Side-chain changes in a nanobody against a TetR-type protein

The target was an HTH tetR-type domain-containing protein, with this sequence: MANLRQAQKQMTRRLLLESGLELFKTKGYAATTVDDIATAAGTTRVTFYAYFPSRSELMKALIDEQLNEALQRVSSPEHGSTAQGLVATVADGTPEAFTAWLRRTADSWPAIRPIIRVGRDAAAVDPELVDLVERWLEEAISDIEDGLTAAGRFAPHQRRFRGVLAMAELDYVAQHWDGADWKLTREQMLDELSTSWVRLLT

The binder was a nanobody (VHH) that started as: EVQLVESGGGLVQAGGSLRLSCAASGSIFSTSIVGWYRQAPGKQRVVVASITPRLVLLYSNSVKGRFTISRDNAKNTVYLQMNSLKPEDTAVYYCWLNNKEYGEYWGQGTQVTVSS

Computed backbone of the complex, before any changes:
Amino acid sequence: MANLRQAQKQMTRRLLLESGLELFKTKGYAATTVDDIATAAGTTRVTFYAYFPSRSELMKALIDEQLNEALQRVSSPEHGSTAQGLVATVADGTPEAFTAWLRRTADSWPAIRPIIRVGRDAAAVDPELVDLVERWLEEAISDIEDGLTAAGRFAPHQRRFRGVLAMAELDYVAQHWDGADWKLTREQMLDELSTSWVRLLT
Amino acid sequence: EVQLVESGGGLVQAGGSLRLSCAASGSIFSTSIVGWYRQAPGKQRVVVASITPRLVLLYSNSVKGRFTISRDNAKNTVYLQMNSLKPEDTAVYYCWLNNKEYGEYWGQGTQVTVSS
Repeated sequence: MANLRQAQKQMTRRLLLESGLELFKTKGYAATTVDDIATAAGTTRVTFYAYFPSRSELMKALIDEQLNEALQRVSSPEHGSTAQGLVATVADGTPEAFTAWLRRTADSWPAIRPIIRVGRDAAAVDPELVDLVERWLEEAISDIEDGLTAAGRFAPHQRRFRGVLAMAELDYVAQHWDGADWKLTREQMLDELSTSWVRLLT
Repeated sequence: EVQLVESGGGLVQAGGSLRLSCAASGSIFSTSIVGWYRQAPGKQRVVVASITPRLVLLYSNSVKGRFTISRDNAKNTVYLQMNSLKPEDTAVYYCWLNNKEYGEYWGQGTQVTVSS
């Protein structure tokens, strides 16, 4: 009884999250109502509020849960999250380490991109989401700074900004990459990005 | 203000071992990157090993496999176990702490001399 009831609650919660994400992707955050999400999930507005106090809380859960799930697909047992792998990668500083890390991250771009895009759209109209949506970027910048610090590279005042530049390149490429339009293969794109990171971070 | 106090330096024969310790005052040790630099006569001070708050370890190529860095946050202490010492390891070894909010701190240094 308790295990079945808990499994039903988890299924309903996941359906609300999945329906919310799909509507945010297709309709936009601002135009998507709680009623829309509940209907798409096959439930009611009252049931929605039993799981999420608001549309904003559903979006927070999408960022926290779906982004973590996608990142775990690139994490290794030795390094944990992608963030931990980044500190070690930067501290190592070899082209091979950068390429390996960037390739693993790029494997996750299809899963991560829609969550980040939807989250940024939502942050435009919902101030509560601004810091949460950009937290992953700030964490990566901080990890690059830590890697440079651990390796003793560059003056202390330069390290964070080199992380900002490296992540600006990665974020833009991850969001806008299109092999046909940019006339690059995936591997050519990764090689160029890795070369840029070697120059910025070593 | 953080003060770093090194201990464990000295004279040792090649192939021998030494263990350096560095105790940090204050409350920022557990959130700081800590480690060891060394400076040989006439050379620049260079990183030997460092360890982050999340236990990411870095070693210079010249000491990989011979040196082991560790930290004890309860004692505010960072350690460097130096095995298979070579005359090239002769230097003043400096404890080092870097905190994103409070900046960088250095110990006074401890001499390590490895005789052939």

The site was mostly helical. On the target, Val87, Ala88, Ala91, Thr149, Ala150 and Ala151 formed a largely nonpolar patch of small side chains, with polar Ser142, Asp143 and Asp146 alongside. Numbering runs sequentially along each chain and follows no antibody scheme. All structures and binding outcomes here were computed, and none was measured. Each trial mutated the best design so far, called the working design.

Trial 1 made Val56Pro in the binder's CDR2, where valine rested against target Val87 and Ala88. The variant's predicted interaction was far weaker than that of the working design. No reliable pose emerged. Proline restricts the backbone and lacks an amide hydrogen, so it may have distorted the loop as well as removing the valine's packing.

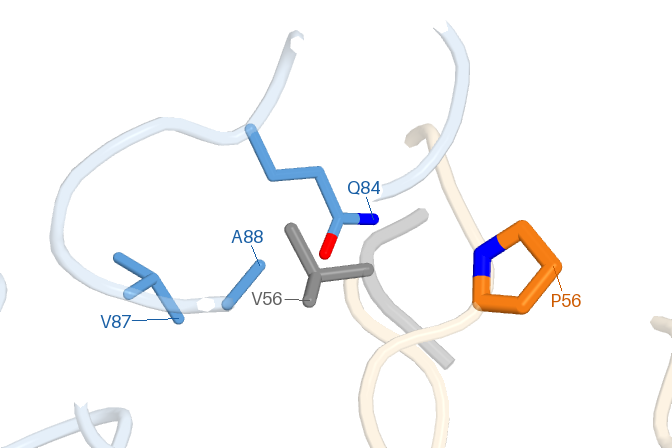
Val56Pro is shown with the old side chain in gray, the new one in orange, and target Gln84, Val87 and Ala88 in blue. Throughout, dashed lines are the polar contacts of just the one model drawn; the description keeps to bonds found in a majority of the models.

Trial 2 made Ser50Gly/Leu58Arg in CDR2. Ser50 touched target Ala150 and hydrogen-bonded to its backbone, while Leu58 lay against target Ala91 and Ala151. The pair made for a much worse predicted binder, which could not be placed with confidence. Losing the hydrogen bond or putting a charge on the alanines could each have contributed.

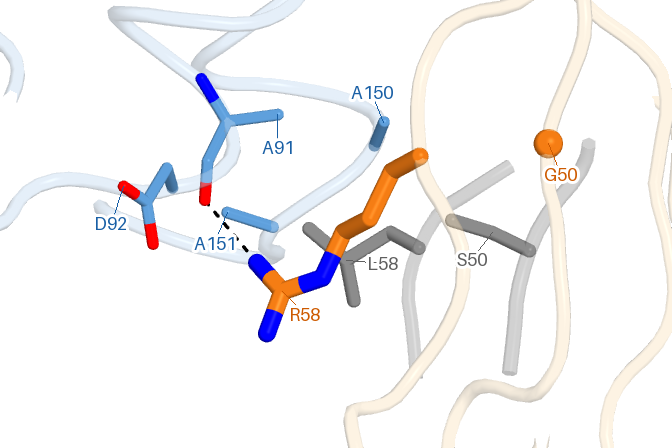
Ser50Gly/Leu58Arg is shown with target Ala91, Asp92, Ala150 and Ala151.

Trial 3 made Leu58Pro, replacing the same leucine over target Ala91 and Ala151. It seemed strongly unfavorable to modelled binding, and no dependable pose was found. Proline probably could not match leucine's reach and may have strained the backbone.

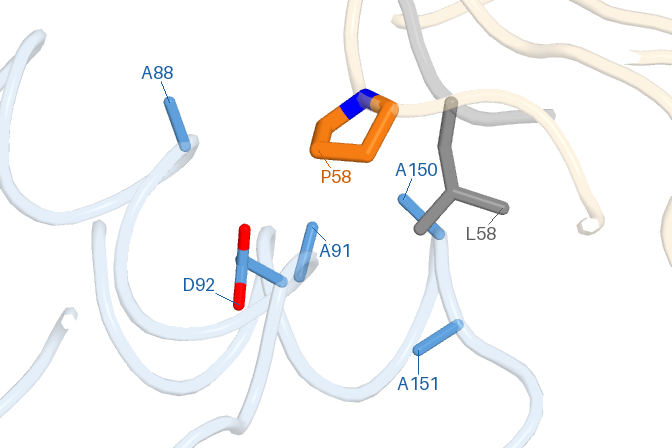
Leu58Pro is shown with target Ala88, Ala91, Ala150 and Ala151.

Trial 4 made Arg54Ile in CDR2, replacing an arginine that formed a salt bridge with target Asp143. The change left predicted affinity about the same and was not kept. Isoleucine only grazed target Val87. The salt bridge apparently added little, as often happens when water competes for the charges.

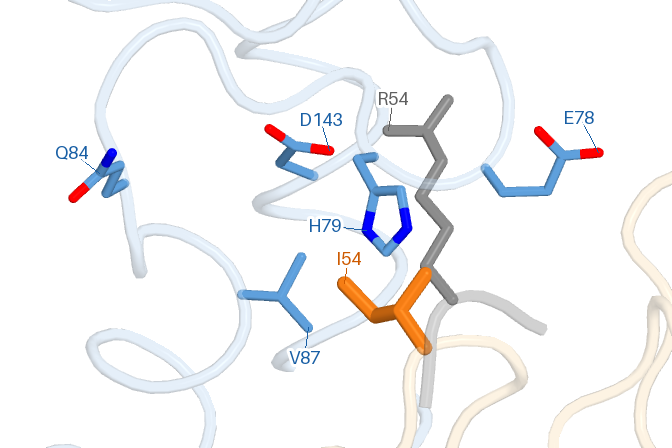
Arg54Ile is shown with target Gln84, Val87 and Asp143.

Trial 5 made Asn98His in CDR3, where asparagine leaned on target Thr149. The modelled interaction gained strength, and this variant became the working design. Histidine touched the same threonine. Its ring may have covered that side chain better, though the contacts alone did not explain the gain.

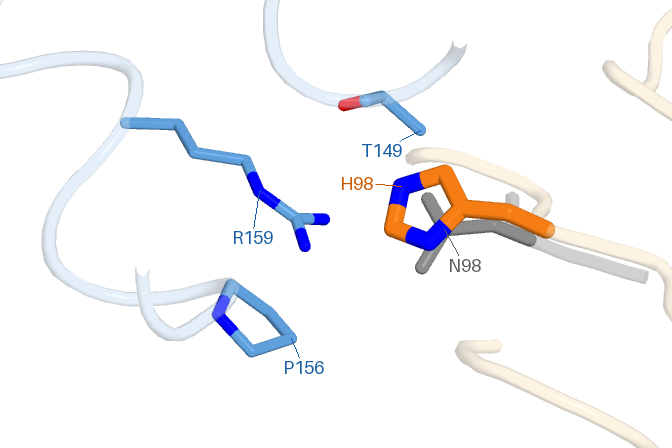
Asn98His is shown with target Thr149, Pro156 and Arg159.

Trial 6 made Lys100Asn/Glu104Phe in CDR3. Lys100 had a hydrogen bond to target Ser142 and a salt bridge to target Asp146, while Glu104 just brushed target Pro156. The result was a far worse predicted binder with no trustworthy pose. Short, neutral asparagine could not preserve the salt bridge, a plausible cause, but the phenylalanine's effect was not separated out.

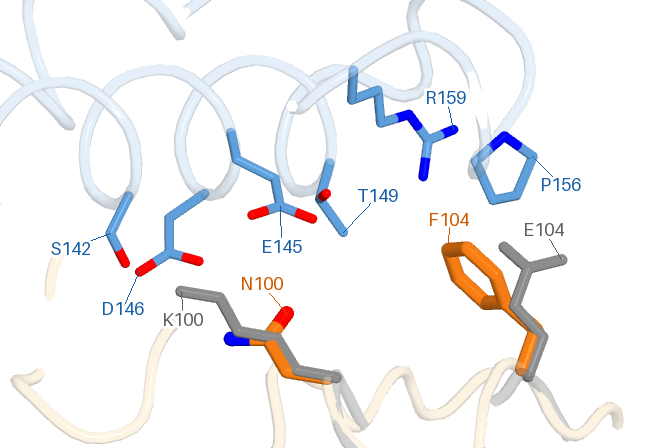
Lys100Asn/Glu104Phe is laid onto the earlier design's pose, with target Ser142, Asp146, Pro156 and Arg159.

Trial 7 made Ile33Asp/Ser50Phe. Ile33, in CDR1, sat against target Asp146, Thr149 and Ala150, and Ser50 bonded to the backbone of that alanine. Together the mutations appeared highly unfavorable to computed binding, leaving the pose uncertain. The new aspartate may have been repelled by target Asp146, and phenylalanine may have been too large for the serine's place.

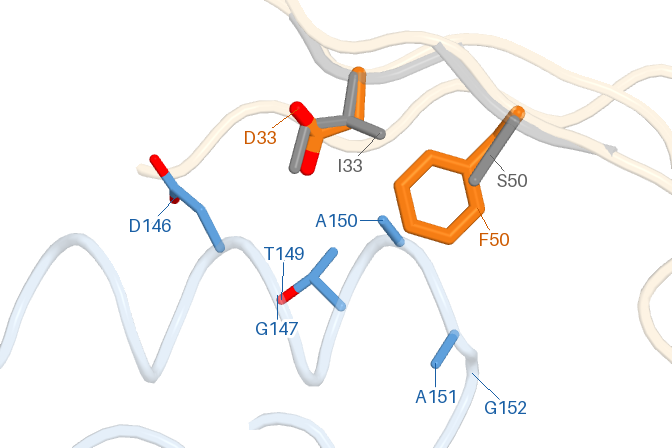
Ile33Asp/Ser50Phe is laid onto the earlier design's pose, with target Asp146, Thr149 and Ala150.

Trial 8 made Leu58Arg alone, at the contact with target Ala91 and Ala151. The change sharply decreased predicted affinity. Arginine still touched both alanines and hydrogen-bonded to the Ala91 backbone, but it lay close to target Arg153. Elsewhere, binder Arg54 and Val56 reached target Gln84, and binder Glu104 paired with target Arg159. Charge repulsion and the cost of stripping water from arginine probably outweighed these additions.

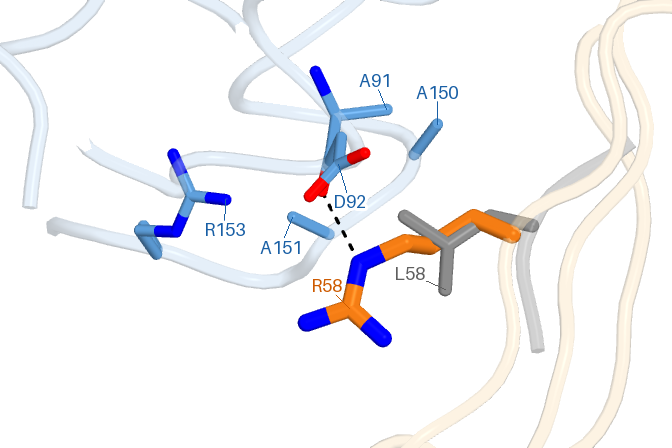
Leu58Arg is shown with target Ala91, Ala151 and Arg153.

Trial 9 made Pro53His/Leu57Ile, at CDR2 positions that had no consistent contact with the target. The predicted interaction grew stronger, and both mutations joined His98 in the working design. His53 lightly touched target Asp146, while Ile57 still had no steady partner. Binder Lys100 gained a hydrogen bond to the backbone of target Ser142, and binder Ile33 lost contact with target Ala150. The loop may have settled differently, but neither mutation could be credited alone.

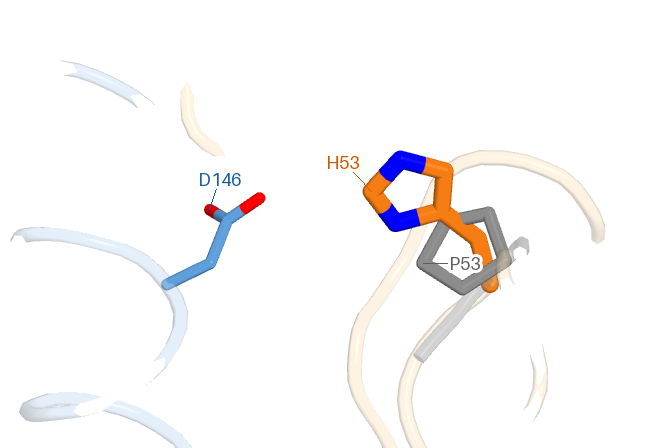
Pro53His is shown with target Asp146.

Trial 10 made Thr52Phe in CDR2, where threonine only skimmed target Val87 and Ala150. This made for a much poorer modelled binder, with no convincing pose. A light contact need not mean spare room, and the gap was probably too narrow for a phenyl ring.

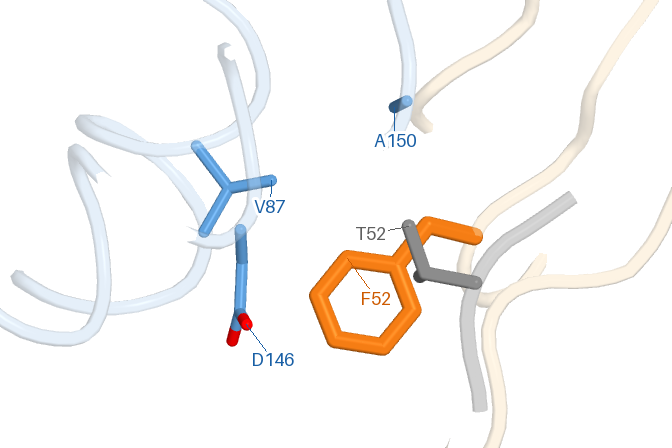
Thr52Phe is shown with target Val87, Asp146 and Ala150.

Trial 11 made Ile33Phe, where isoleucine now touched target Asp146 and Thr149. It seemed very unfavorable to predicted binding. Phenylalanine kept both contacts, but binder Ser50 stopped packing against target Ala150, binder Arg54 lost its salt bridge, and binder Lys100 lost its bond to the target Ser142 backbone. The larger ring likely pushed neighboring parts of the interface apart.

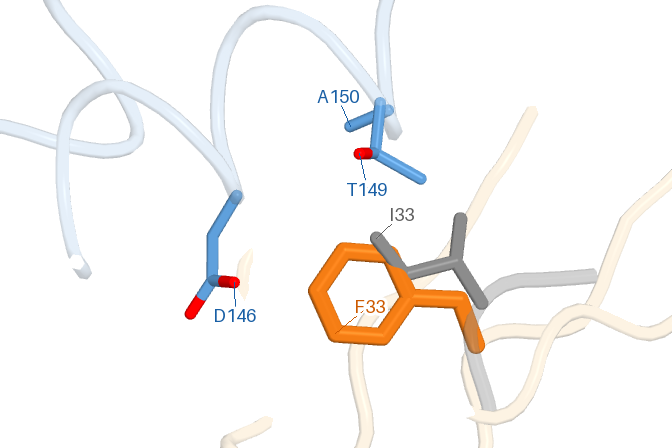
Ile33Phe is shown with target Asp146, Thr149 and Ala150.

Trial 12 made Ser50Leu, replacing the serine hydrogen-bonded to the backbone of target Ala150. The change greatly lowered computed affinity. Leucine touched the alanine without that bond, and the pose shifted. Binder Leu58 left target Ala91 and Ala151 for Ala88, which binder Val56 no longer touched, while binder Thr52 and Arg54 met target Asp146 and Glu139, respectively. A small polar side chain here apparently helped seat CDR2.

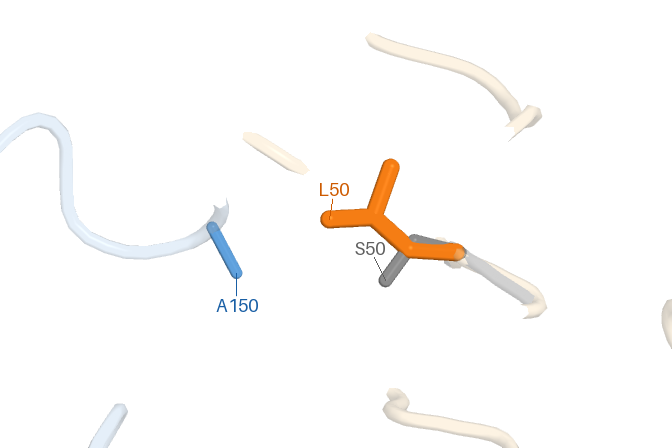
Ser50Leu is shown with target Ala150, with the old binder laid onto the new pose.

Trial 13 made Thr52Ile, at the glancing contact with target Val87 and Ala150. The modelled interaction lost a great deal of strength. Isoleucine pressed against target Asp146 and Ala150, and binder Glu104 paired with target Arg159, but the binder lost its Arg54 salt bridge and the bond from Lys100 to the target backbone. As with phenylalanine, added bulk or the missing hydroxyl may have been responsible.

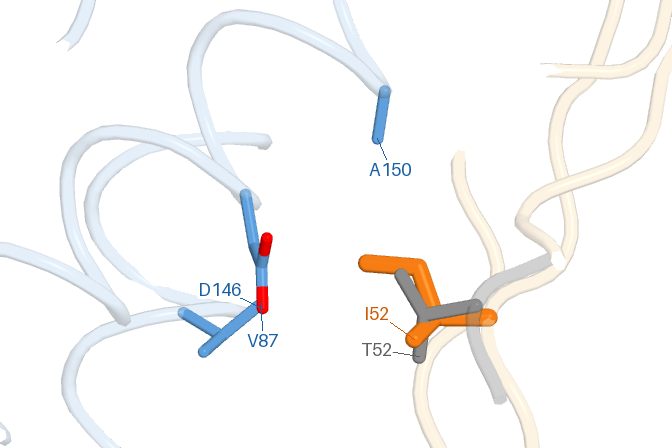
Thr52Ile is shown with target Val87, Asp146 and Ala150.

Trial 14 made Leu58Phe, where leucine covered target Ala91 and Ala151. This made for a better predicted binder and was carried forward. Phenylalanine kept both contacts and added target Ala150, while binder Glu104 formed a salt bridge with target Arg159. That bridge had also appeared in much weaker variants, so the likelier explanation was a broad, uncharged ring covering more of the alanine patch.

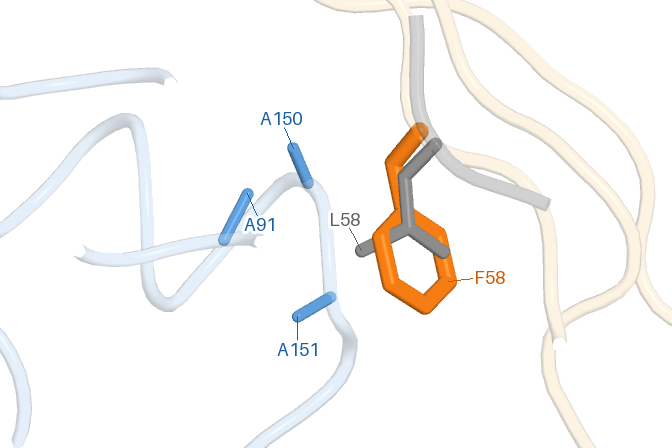
Leu58Phe is shown with target Ala91, Ala150 and Ala151.

Trial 15 made Phe58Leu/His98Glu, replacing the rings that lay on the target's alanine patch and Thr149. The combination seemed unfavorable to computed binding. Leucine gave up target Ala150. Glu98 touched target Thr149 and Pro156 and paired with target Arg159, but binder Glu104 lost its own bridge to that arginine. Undoing the phenylalanine could account for the decline, so the effect of Glu98 remained unclear.

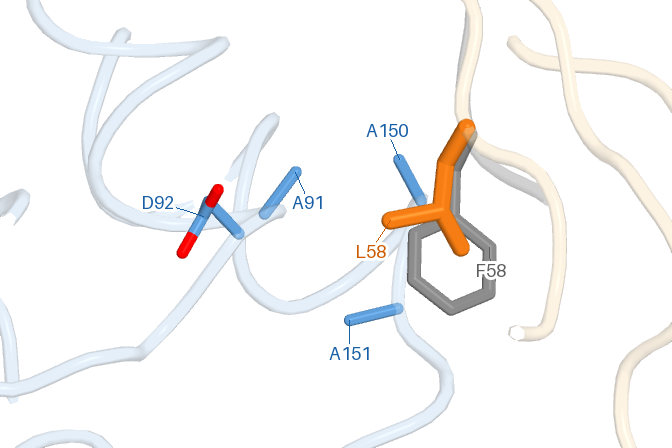
Phe58Leu is shown with target Ala91, Ala150 and Ala151.

Trial 16 made Arg54Lys/Phe58Trp. In the working design, Arg54 by now only brushed target Pro77, and Phe58 covered target Ala91, Ala150 and Ala151. The pair did not appreciably alter predicted affinity and was not adopted. Lysine made faint contact with target Gly80, Ser81 and Asp143. Tryptophan covered the same alanines and hydrogen-bonded to the Ala91 backbone, suggesting that a larger aromatic fitted, though with no evident advantage in this pairing.

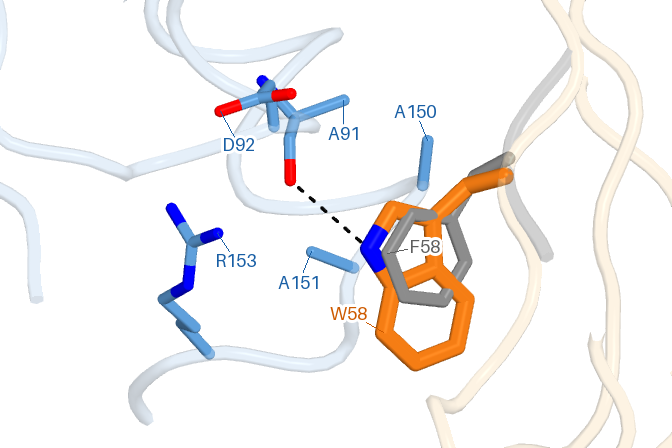
Phe58Trp is shown with target Ala91, Ala150, Ala151 and Arg153.

Trial 17 made Arg54Tyr/Phe58Glu, again changing the residues beside target Pro77 and over the alanines. The predicted interaction became far weaker. Tyrosine rested on target Ser81, glutamate still touched the alanines, and binder Lys100 lost its packing against target Glu145. Holding a carboxylate against a nonpolar surface was the likely cost, although tyrosine was not tested alone.

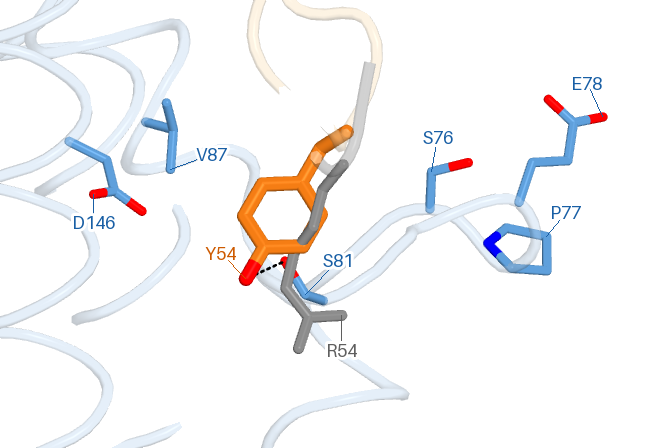
Arg54Tyr is shown with target Pro77, Ser81, Val87 and Asp146.

Trial 18 made Arg54Ile in the current working design, where arginine barely reached target Pro77. This made for an essentially unchanged predicted binder, so arginine stayed. Isoleucine settled against target His79. As in trial 4, the position seemed able to change partners with little consequence.

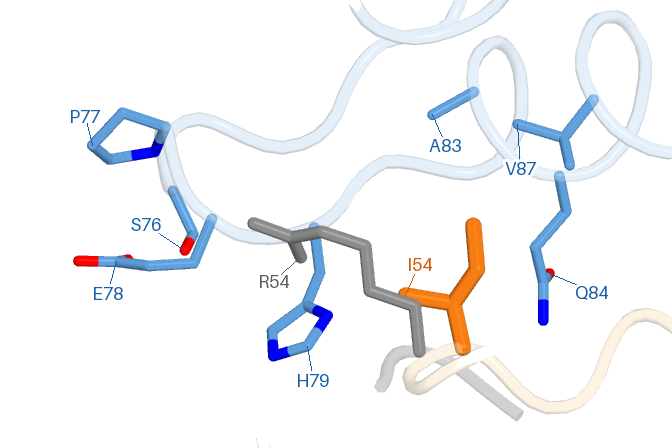
Arg54Ile is shown with target Pro77, His79, Gln84 and Val87.

The best design overall came from trial 14 and carried Pro53His/Leu57Ile/Leu58Phe/Asn98His. It was predicted to bind far better than the starting nanobody, and its interface was modelled with confidence.

Its sequence was: EVQLVESGGGLVQAGGSLRLSCAASGSIFSTSIVGWYRQAPGKQRVVVASITHRLVIFYSNSVKGRFTISRDNAKNTVYLQMNSLKPEDTAVYYCWLHNKEYGEYWGQGTQVTVSS

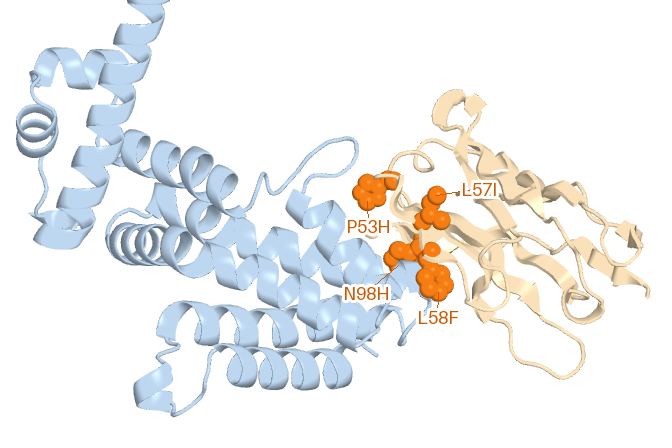
The final complex is shown with the target in pale blue, the binder in pale orange, and side chains that differ from the start as orange spheres.

For this target, the predictions favor nonpolar cover over its small helical side chains. That means valine at binder position 56 against target Val87 and Ala88, and an uncharged aromatic at 58 over target Ala91, Ala150 and Ala151, with phenylalanine best supported. Binder Ile33, Trp96 and His98 gather around target Thr149, although Trp96 was never varied. The favored polar contacts run from a small Ser50 to the target Ala150 backbone and from a long, positive Lys100 to target Ser142 and Asp146. Binder Glu104 adds a salt bridge of uncertain value to target Arg159. On the binder, His53 and Ile57 are supported only as a pair, and position 54 accepts isoleucine as readily as arginine.

The predictions argue against proline at binder positions 56 and 58, charge at 58, and extra bulk at 33, 50 and 52. They favor a larger side chain where it extends the packing without disturbing the contacts around it.